Interviewer: What surface does this antibody Fv cover?

Designer: A helical face and an adjoining acidic loop on an HTH bat-type domain-containing protein from Nitrososphaerota. All structures and outcomes here are computed, not measured.

Interviewer: Numbering runs sequentially along each chain. The target is MVTEKDESTLLLTFLHNMGYVDEERAVEVGELSAALDLDTERVEEILRRLESDGYVARTRQRGGMVSFYLTGKGVIRVCSIYT

The starting design is VH: EVQLQQSGPELVKPGASVKMSCKASGYTFTYYQMHWVKQKPGQGLEWIGYINPSSGDTKYNEKFKGKATLTSDKSSSTAYMELSSLTSEDSAVYYCARIVNPGYWGQGTLVTVSA VL: DIVMTQSPATLSVTPGDRVSLSCRASQSINKLLHWYRQKSHESPRLLIKYANILESGIPSRFSGSGSGSDFTLSINSVEPEDVGVYYCQNRGALPYTFGSGTKLEIK

Structure prediction before any mutation:
């Protein structure tokens, strides 16, 4: 079974590599789901957990749609995967 | 040990419909989108669409709207594609695929449309 | 639809050669591009995701580069098992179109 950790790593790595790292550079849940080939309900579940742990944060931009970006703590987490 | 097992080859007449299956095992079916890809003999790859297994929501290549219908059954971890109003242009191998993390592809289902 | 143009159509090489395969998108797709290899009588296999990220289990001789509309897959020392057709796929806008492929052959 592919574990939840594997999908979380995919999502965090994607946010980092695409530069979604502050409120001005954030991505909507639907775009994340499509880009990662993850089921949308699964992406929402992962995001809730990562937000609770402080790795991502939400913002509302462009017509009030909820978007997410990687926090400084999240950047450190991604970097530890690649060291 | 992830596996996508597709249903066997189909020989069908023009104008008929065919429904093929893709059974997933070794991972949580509702976590990943399931994509479908067409490949005509000796030719390249053509993206058909995907389904979100949790909700049943789909996205289609406009070229395949009205031709392909994607469904899934969460209880059996099986994705389906139905092709309607078959013509010789629909003769191809059809793959189901989980694209990333890591990617897995089914072995393909050969559809042959013959009068 | 975004057109993905791959070149060359066929590439004949000797084992150990360094090779580069080109993929050009008709519109910018940022880094949202995947590379696949399809060996004869097999299903496609993802090699590189998001332009430059190596998929798990893929040998380190494979690498990807590019962003926007111009992308390159490189193999720094071709091995006989690398024979096959290589496809790029647009992931930046629907429909997720594939290129026509580059066939890699051993001389």
């Amino acid at each position: 079974m592919v574990t939840e950790k594997d999908e979380s790593t995919l999502l965090l790595t994607f946010l980092h590599n695409m530069g979604y790292v502050d409120e001005e550079r954030a991505v909507e849940v639907g775009e994340l789901s499509a880009a990662l080939d993850l089921d949308t309900e699964r992406v929402e579940e992962i995001l809730r957990r990562l937000e609770s742990d402080g790795y991502v944060a939400r913002t509302r931009q462009r017509g009030g749609m909820v978007s997410f970006y990687l926090t400084g703590k999240g950047v450190i987490r991604v970097c530890s995967i690649y060291t | 040990e992830v596996q996508l097992q597709q249903s066997g080859p189909e020989l069908v007449k023009p104008g008929a419909s065919v429904k093929m299956s893709c059974k997933a095992s070794g991972y949580t079916f509702t976590y990943y989108q399931m994509h479908w890809v067409k490949q005509k003999p000796g030719q390249g790859l053509e993206w058909i669409g995907y389904i979100n297994p949790s909700s049943g929501d789909t996205k289609y290549n406009e070229k395949f709207k009205g031709k392909a219908t994607l469904t899934s059954d969460k209880s059996s971890s099986t994705a389906y594609m139905e092709l309607s109003s078959l013509t010789s242009e629909d003769s191809a191998v059809y793959y189901c695929a989980r694209i990333v993390n890591p990617g897995y592809w089914g072995q393909g289902t050969l559809v042959t449309v013959s009068a | 639809d975004i057109v993905m143009t791959q070149s060359p159509a066929t590439l004949s090489v000797t084992p150990g050669d360094r090779v580069s395969l080109s993929c050009r998108a008709s519109q910018s797709i940022n880094k949202l591009l995947h590379w696949y290899r399809q060996k004869s009588h097999e299903s496609p296999r993802l090699l590189i995701k998001y332009a430059n990220i190596l998929e798990s289990g893929i040998p380190s001789r494979f690498s990807g580069s590019g962003s926007g509309s111009d992308f390159t897959l490189s193999i720094n020392s071709v091995e006989p098992e690398d024979v096959g057709v290589y496809y790029c796929q647009n992931r930046g806008a629907l429909p997720y179109t594939f290129g026509s492929g580059t066939k890699l052959e051993i001389k």

Is VH Gln33Ile likely to harm binding?

Designer: No, it is predicted to help, and this becomes the working design. The CDR-H1 residue keeps its backbone hydrogen bond and packing with target Asp37 but loses Leu38. Nearby, VH Asn52 gains a hydrogen bond to target Asp39. A nonpolar side chain may fit better against this loop.

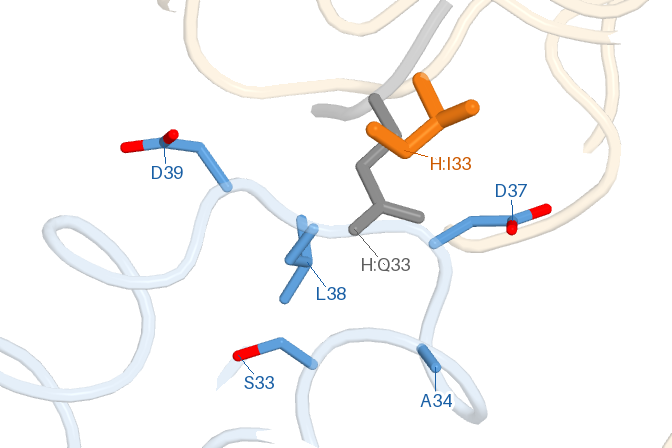
VH Gln33Ile near target Asp37 and Leu38, with the old side chain gray, the new one orange and target residues blue. Here and below, any dashes link polar atoms that lie close in one sampled model; only those that persist from model to model count as bonds in the text.

Interviewer: Would you expect weaker binding from VH Ser54Lys and Ile99Val with VL Lys31Arg?

Designer: No, comparable binding, so the working design stays. In CDR-H2, Lys54 adds a salt bridge to target Glu41. In CDR-L1, Arg31 still bonds to target Asn17's backbone but stops packing against that residue. Gains and losses may cancel.

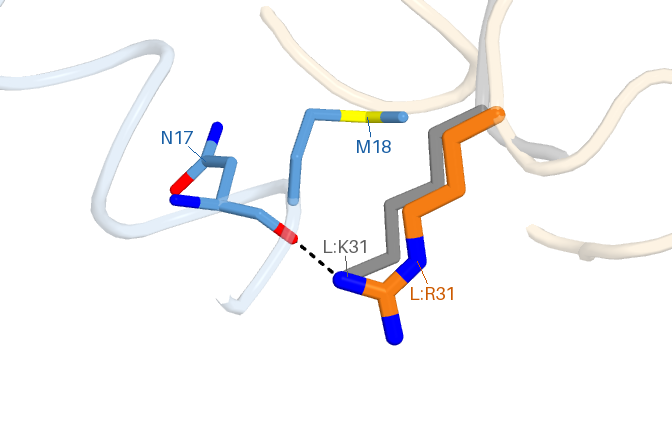
VL Lys31Arg beside target Asn17 and Met18.

Interviewer: What would you anticipate from VH Gly26His, Tyr31Thr and Asn101Glu?

Designer: A predicted decline. Thr31 preserves the CDR-H1 contacts with target Asp39 and Arg42, while His26 loses a faint touch on the target's N-terminus. In CDR-H3, Glu101 loses a hydrogen bond to target Leu36's backbone and brings negative charge toward an acidic surface. No single substitution can be blamed.

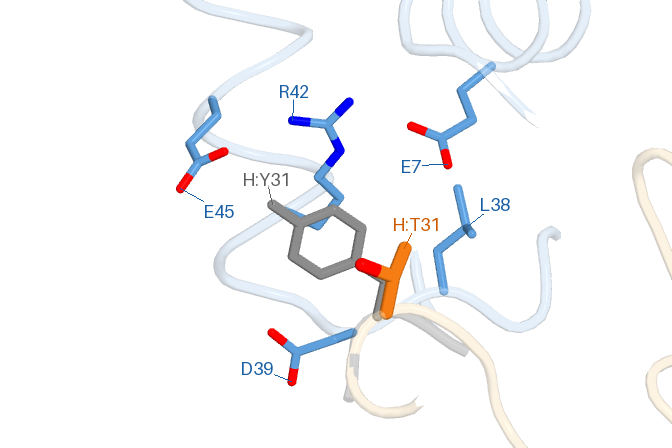
VH Tyr31Thr near target Asp39 and Arg42.

Interviewer: True or false: VL Tyr96Pro binds about as well as the working design.

Designer: False; predicted binding is worse. This CDR-L3 tyrosine only grazes target Ala34, yet with proline the binder shifts and VL loses packing on target Asn17 and Met18. The tyrosine may support the binding site's shape.

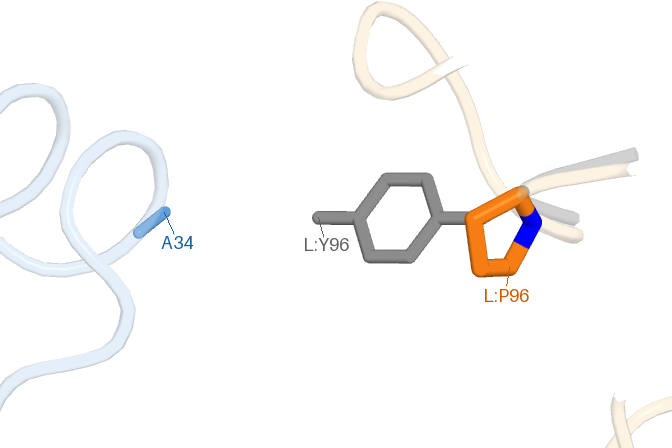
VL Tyr96Pro near target Ala34.

Interviewer: Are VH Tyr31Gln and His35Asn with VL Leu32Trp likely to be harmful?

Designer: Yes, severely, in the prediction. No reliable binding arrangement emerges, so the new contacts are unknown. At stake are Tyr31's packing on target Arg42, His35's hydrogen bond to target Asp37, and Leu32's greasy contact with target Phe14 and Met18.

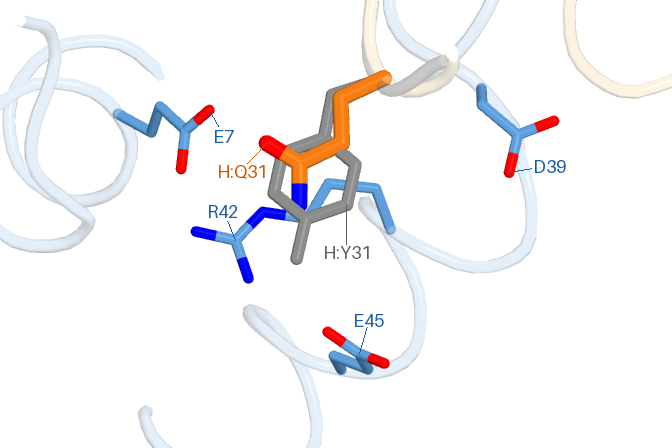
VH Tyr31Gln near target Asp39 and Arg42, with the variant laid onto the earlier pose.

Interviewer: Would you anticipate weaker binding with VH Ile99Leu?

Designer: No, similar binding is expected, and isoleucine stays. Either CDR-H3 side chain merely brushes target Asp37, so exchanging these isomers probably matters little.

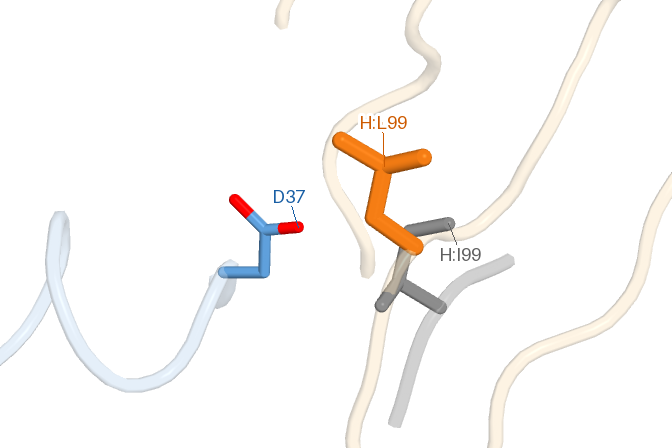
VH Ile99Leu beside target Asp37.

Interviewer: What about VH Ile99Gly with VL Tyr50Val and Ile53Gly?

Designer: A large predicted decline. In CDR-L2, Tyr50 packs against target Leu10, Phe14, Ala35 and Leu36 and hydrogen-bonds to Asn17 and Ala35. With valine, in a shifted pose, it only packs on target Glu31, Ala34 and Ala35. Gly53 gives up target Thr13 and Asn17. Lost helix coverage plausibly outweighs Gly99's new backbone bond to target Asp37.

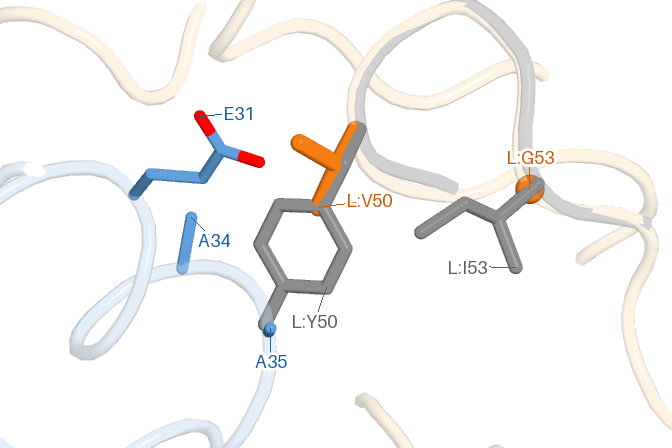
VL Tyr50Val and Ile53Gly with target Glu31, Ala34 and Ala35, the old binder laid onto the new pose.

Interviewer: True or false: VH Gly26Tyr leaves binding about the same.

Designer: True, as modelled, and glycine stays. At this edge of CDR-H1, even a large ring only skims target Met1 and Val2.

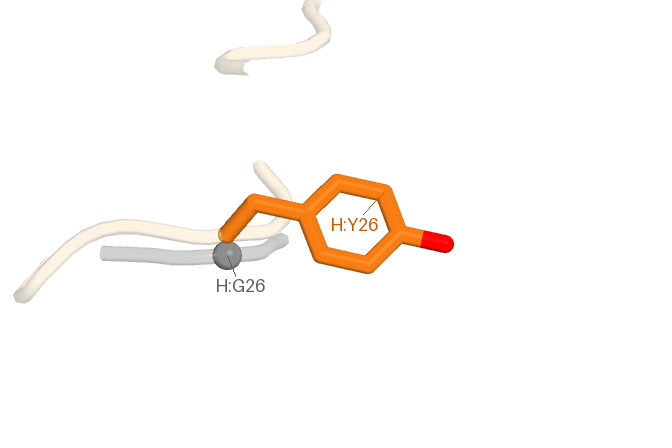
VH Gly26Tyr, with no target residue close enough to be drawn.

Interviewer: Is VH Tyr31Leu likely to hurt?

Designer: Yes, predicted binding is far worse. Leucine keeps the backbone bond to target Asp39 and the packing on Arg42, though VH Ser54 stops packing on Asp39. These contacts hardly explain so large a drop. An aromatic ring may suit arginine's flat, charged group better.

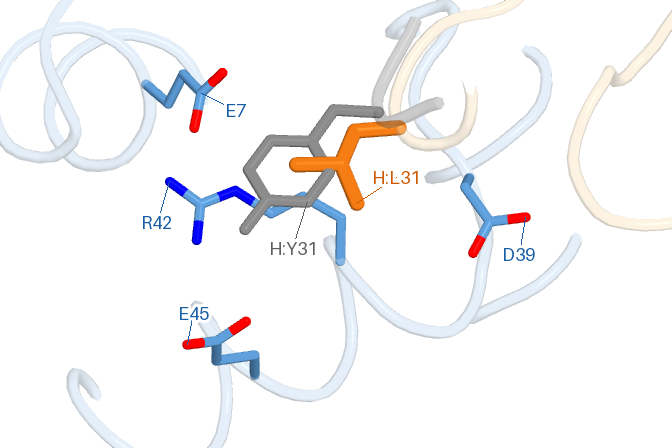
VH Tyr31Leu near target Asp39 and Arg42.

Interviewer: Would you expect VH Val100Tyr to bind less well?

Designer: Yes, weaker binding is anticipated. This CDR-H3 valine lightly touches target Leu36 and Asp37, whereas tyrosine packs against Leu10, Leu36 and Leu38. Added contact doesn't explain a decline; perhaps the ring crowds the site.

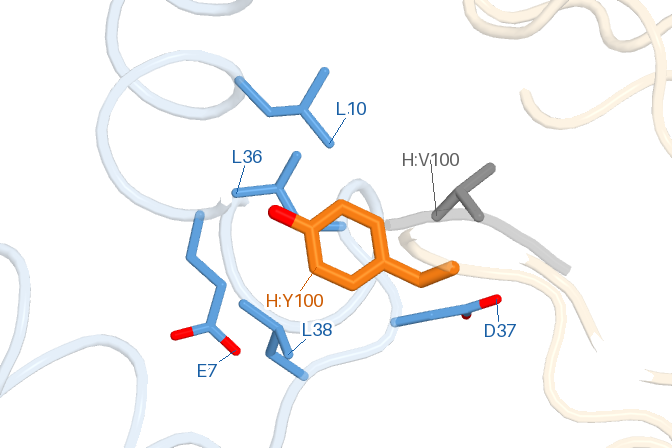
VH Val100Tyr among target Leu10, Leu36 and Leu38.

Interviewer: What would you anticipate from VH Gly26Ser and Tyr32Phe with VL Tyr50Met?

Designer: A steep predicted decline. In CDR-H1, Phe32 lacks the hydroxyl to bond with target Glu7 and also loses Leu38, while Ser26 has no lasting contact. Met50, like valine earlier, loses target Phe14 and the tyrosine's hydrogen bonds. Either tyrosine could account for much of the loss.

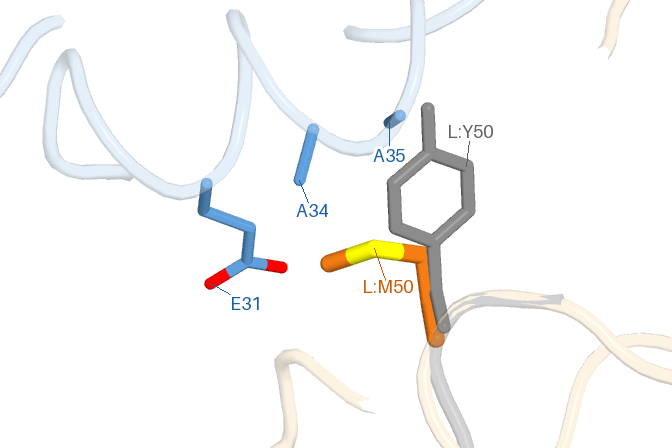
VL Tyr50Met with target Glu31, Ala34 and Ala35, the old binder laid onto the new pose.

Interviewer: True or false: VH Tyr31Gln, Asn52Phe and Arg98Glu together match the working design.

Designer: False; predicted binding is much worse. Gln31 retains target Asp39 and Arg42, but in CDR-H2, Phe52 replaces a hydrogen bond to Asp39 with packing. Glu98 loses a slight contact with target Val2 and reverses a charge at the base of CDR-H3. Losing Tyr31 is again a suspect, though not isolated here.

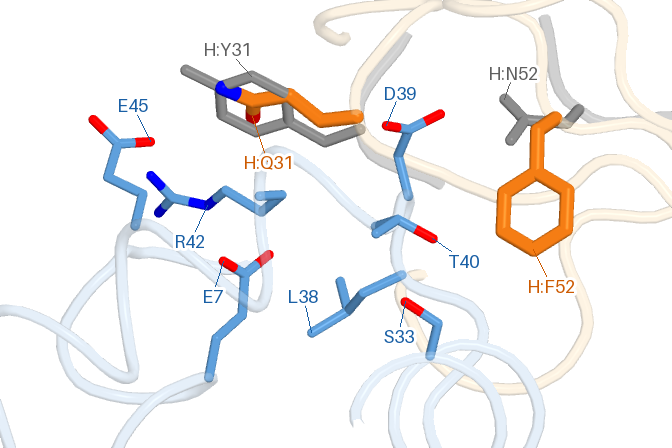
VH Tyr31Gln and Asn52Phe near target Asp39 and Arg42.

Interviewer: Is VL Ile53Met likely to be harmful?

Designer: No, likely beneficial, and it joins the working design. Both residues pack on target Thr13 and Asn17, so the contacts don't show why. Flexible, unbranched methionine may settle more closely against the helix.

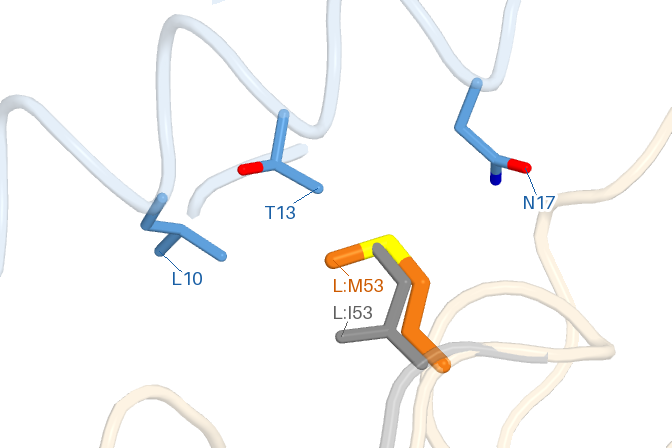
VL Ile53Met beside target Thr13 and Asn17.

Interviewer: Would you anticipate weaker binding from VL Met53Thr?

Designer: Yes, weaker binding is predicted, so methionine stays. Threonine loses target Thr13 and scarcely reaches Asn17, suggesting that this position needs length and nonpolar surface.

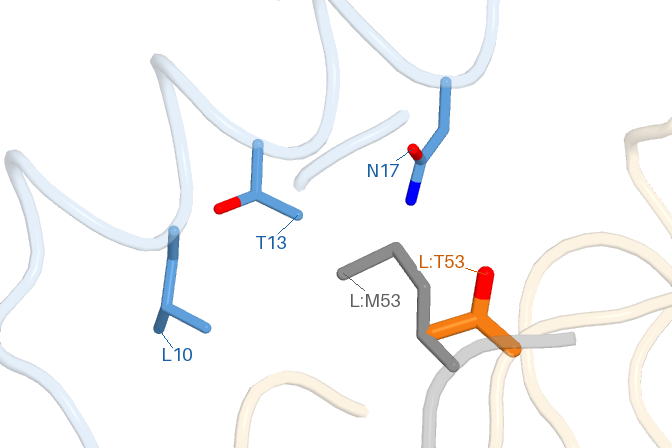
VL Met53Thr beside target Thr13 and Asn17.

Interviewer: What about VH Ile33Phe and Asn101Ile with VL Glu55Asp?

Designer: A predicted improvement, and all three enter the working design. Phe33 keeps target Asp37 and adds packing on Ser33 and Leu38. Ile101 gives up a hydrogen bond, in this model to target Asp6's backbone, but extends its packing from Leu10 to Val2, Glu7 and Leu38. VL position 55, in CDR-L2, has no stable contact either way. Broader nonpolar packing is a plausible cause, but the credit is shared.

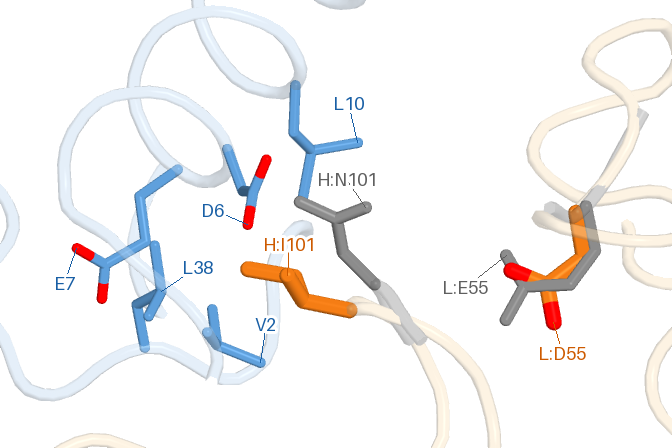
VH Asn101Ile and VL Glu55Asp, with target Val2, Glu7, Leu10 and Leu38.

Interviewer: True or false: VH Phe33Tyr binds about as well as the working design.

Designer: True, by prediction, so phenylalanine stays. Tyrosine keeps target Asp37 and Leu38 but loses Ser33, and its hydroxyl adds no evident bond.

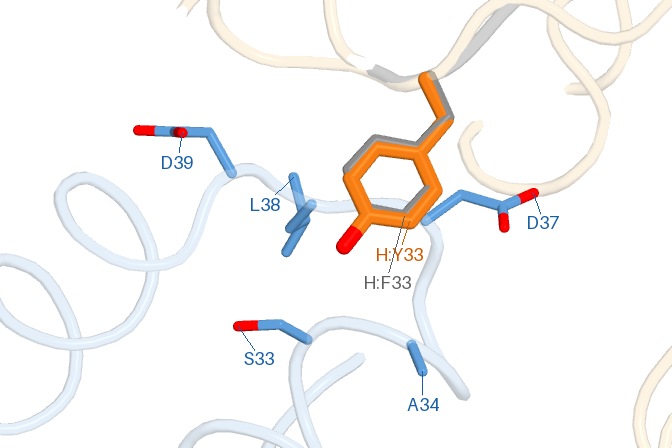
VH Phe33Tyr near target Ser33, Asp37 and Leu38.

Interviewer: Which design is best overall?

Designer: The one carrying VH Gln33Phe and Asn101Ile with VL Ile53Met and Glu55Asp. It has a confidently modelled interface and is predicted to bind far better than the start. Its sequence is VH: EVQLQQSGPELVKPGASVKMSCKASGYTFTYYFMHWVKQKPGQGLEWIGYINPSSGDTKYNEKFKGKATLTSDKSSSTAYMELSSLTSEDSAVYYCARIVIPGYWGQGTLVTVSA VL: DIVMTQSPATLSVTPGDRVSLSCRASQSINKLLHWYRQKSHESPRLLIKYANMLDSGIPSRFSGSGSGSDFTLSINSVEPEDVGVYYCQNRGALPYTFGSGTKLEIK

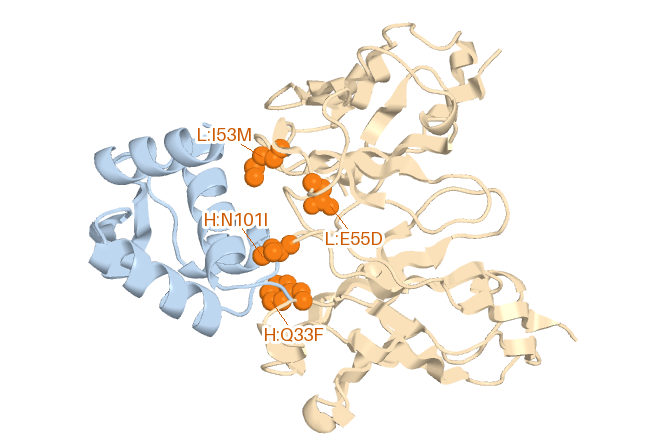
The final complex, with the target pale blue, the binder pale orange and side chains differing from the start as orange spheres.

Interviewer: So what does this target want from a binder?

Designer: The predictions favor polar partners for its acidic residues: VH His35 and VL Arg91 for Asp37, VH Asn52 and Ser54 for Asp39, and VH Tyr32 for Glu7. Around target Leu10 and Leu38, they favor nonpolar packing, with an aromatic at VH 33 and isoleucine at VH 101, although those arrive together. On the helical face, they favor VL Tyr50 and Leu32 over target Phe14, and VL Met53 against Thr13 and Asn17.

They also favor keeping VH Tyr31 against target Arg42. Single substitutions argue against leucine there, tyrosine at VH 100, threonine at VL 53 and proline at VL 96. Grouped substitutions caution against removing VH Tyr32 or VL Tyr50, or adding acidic residues to CDR-H3.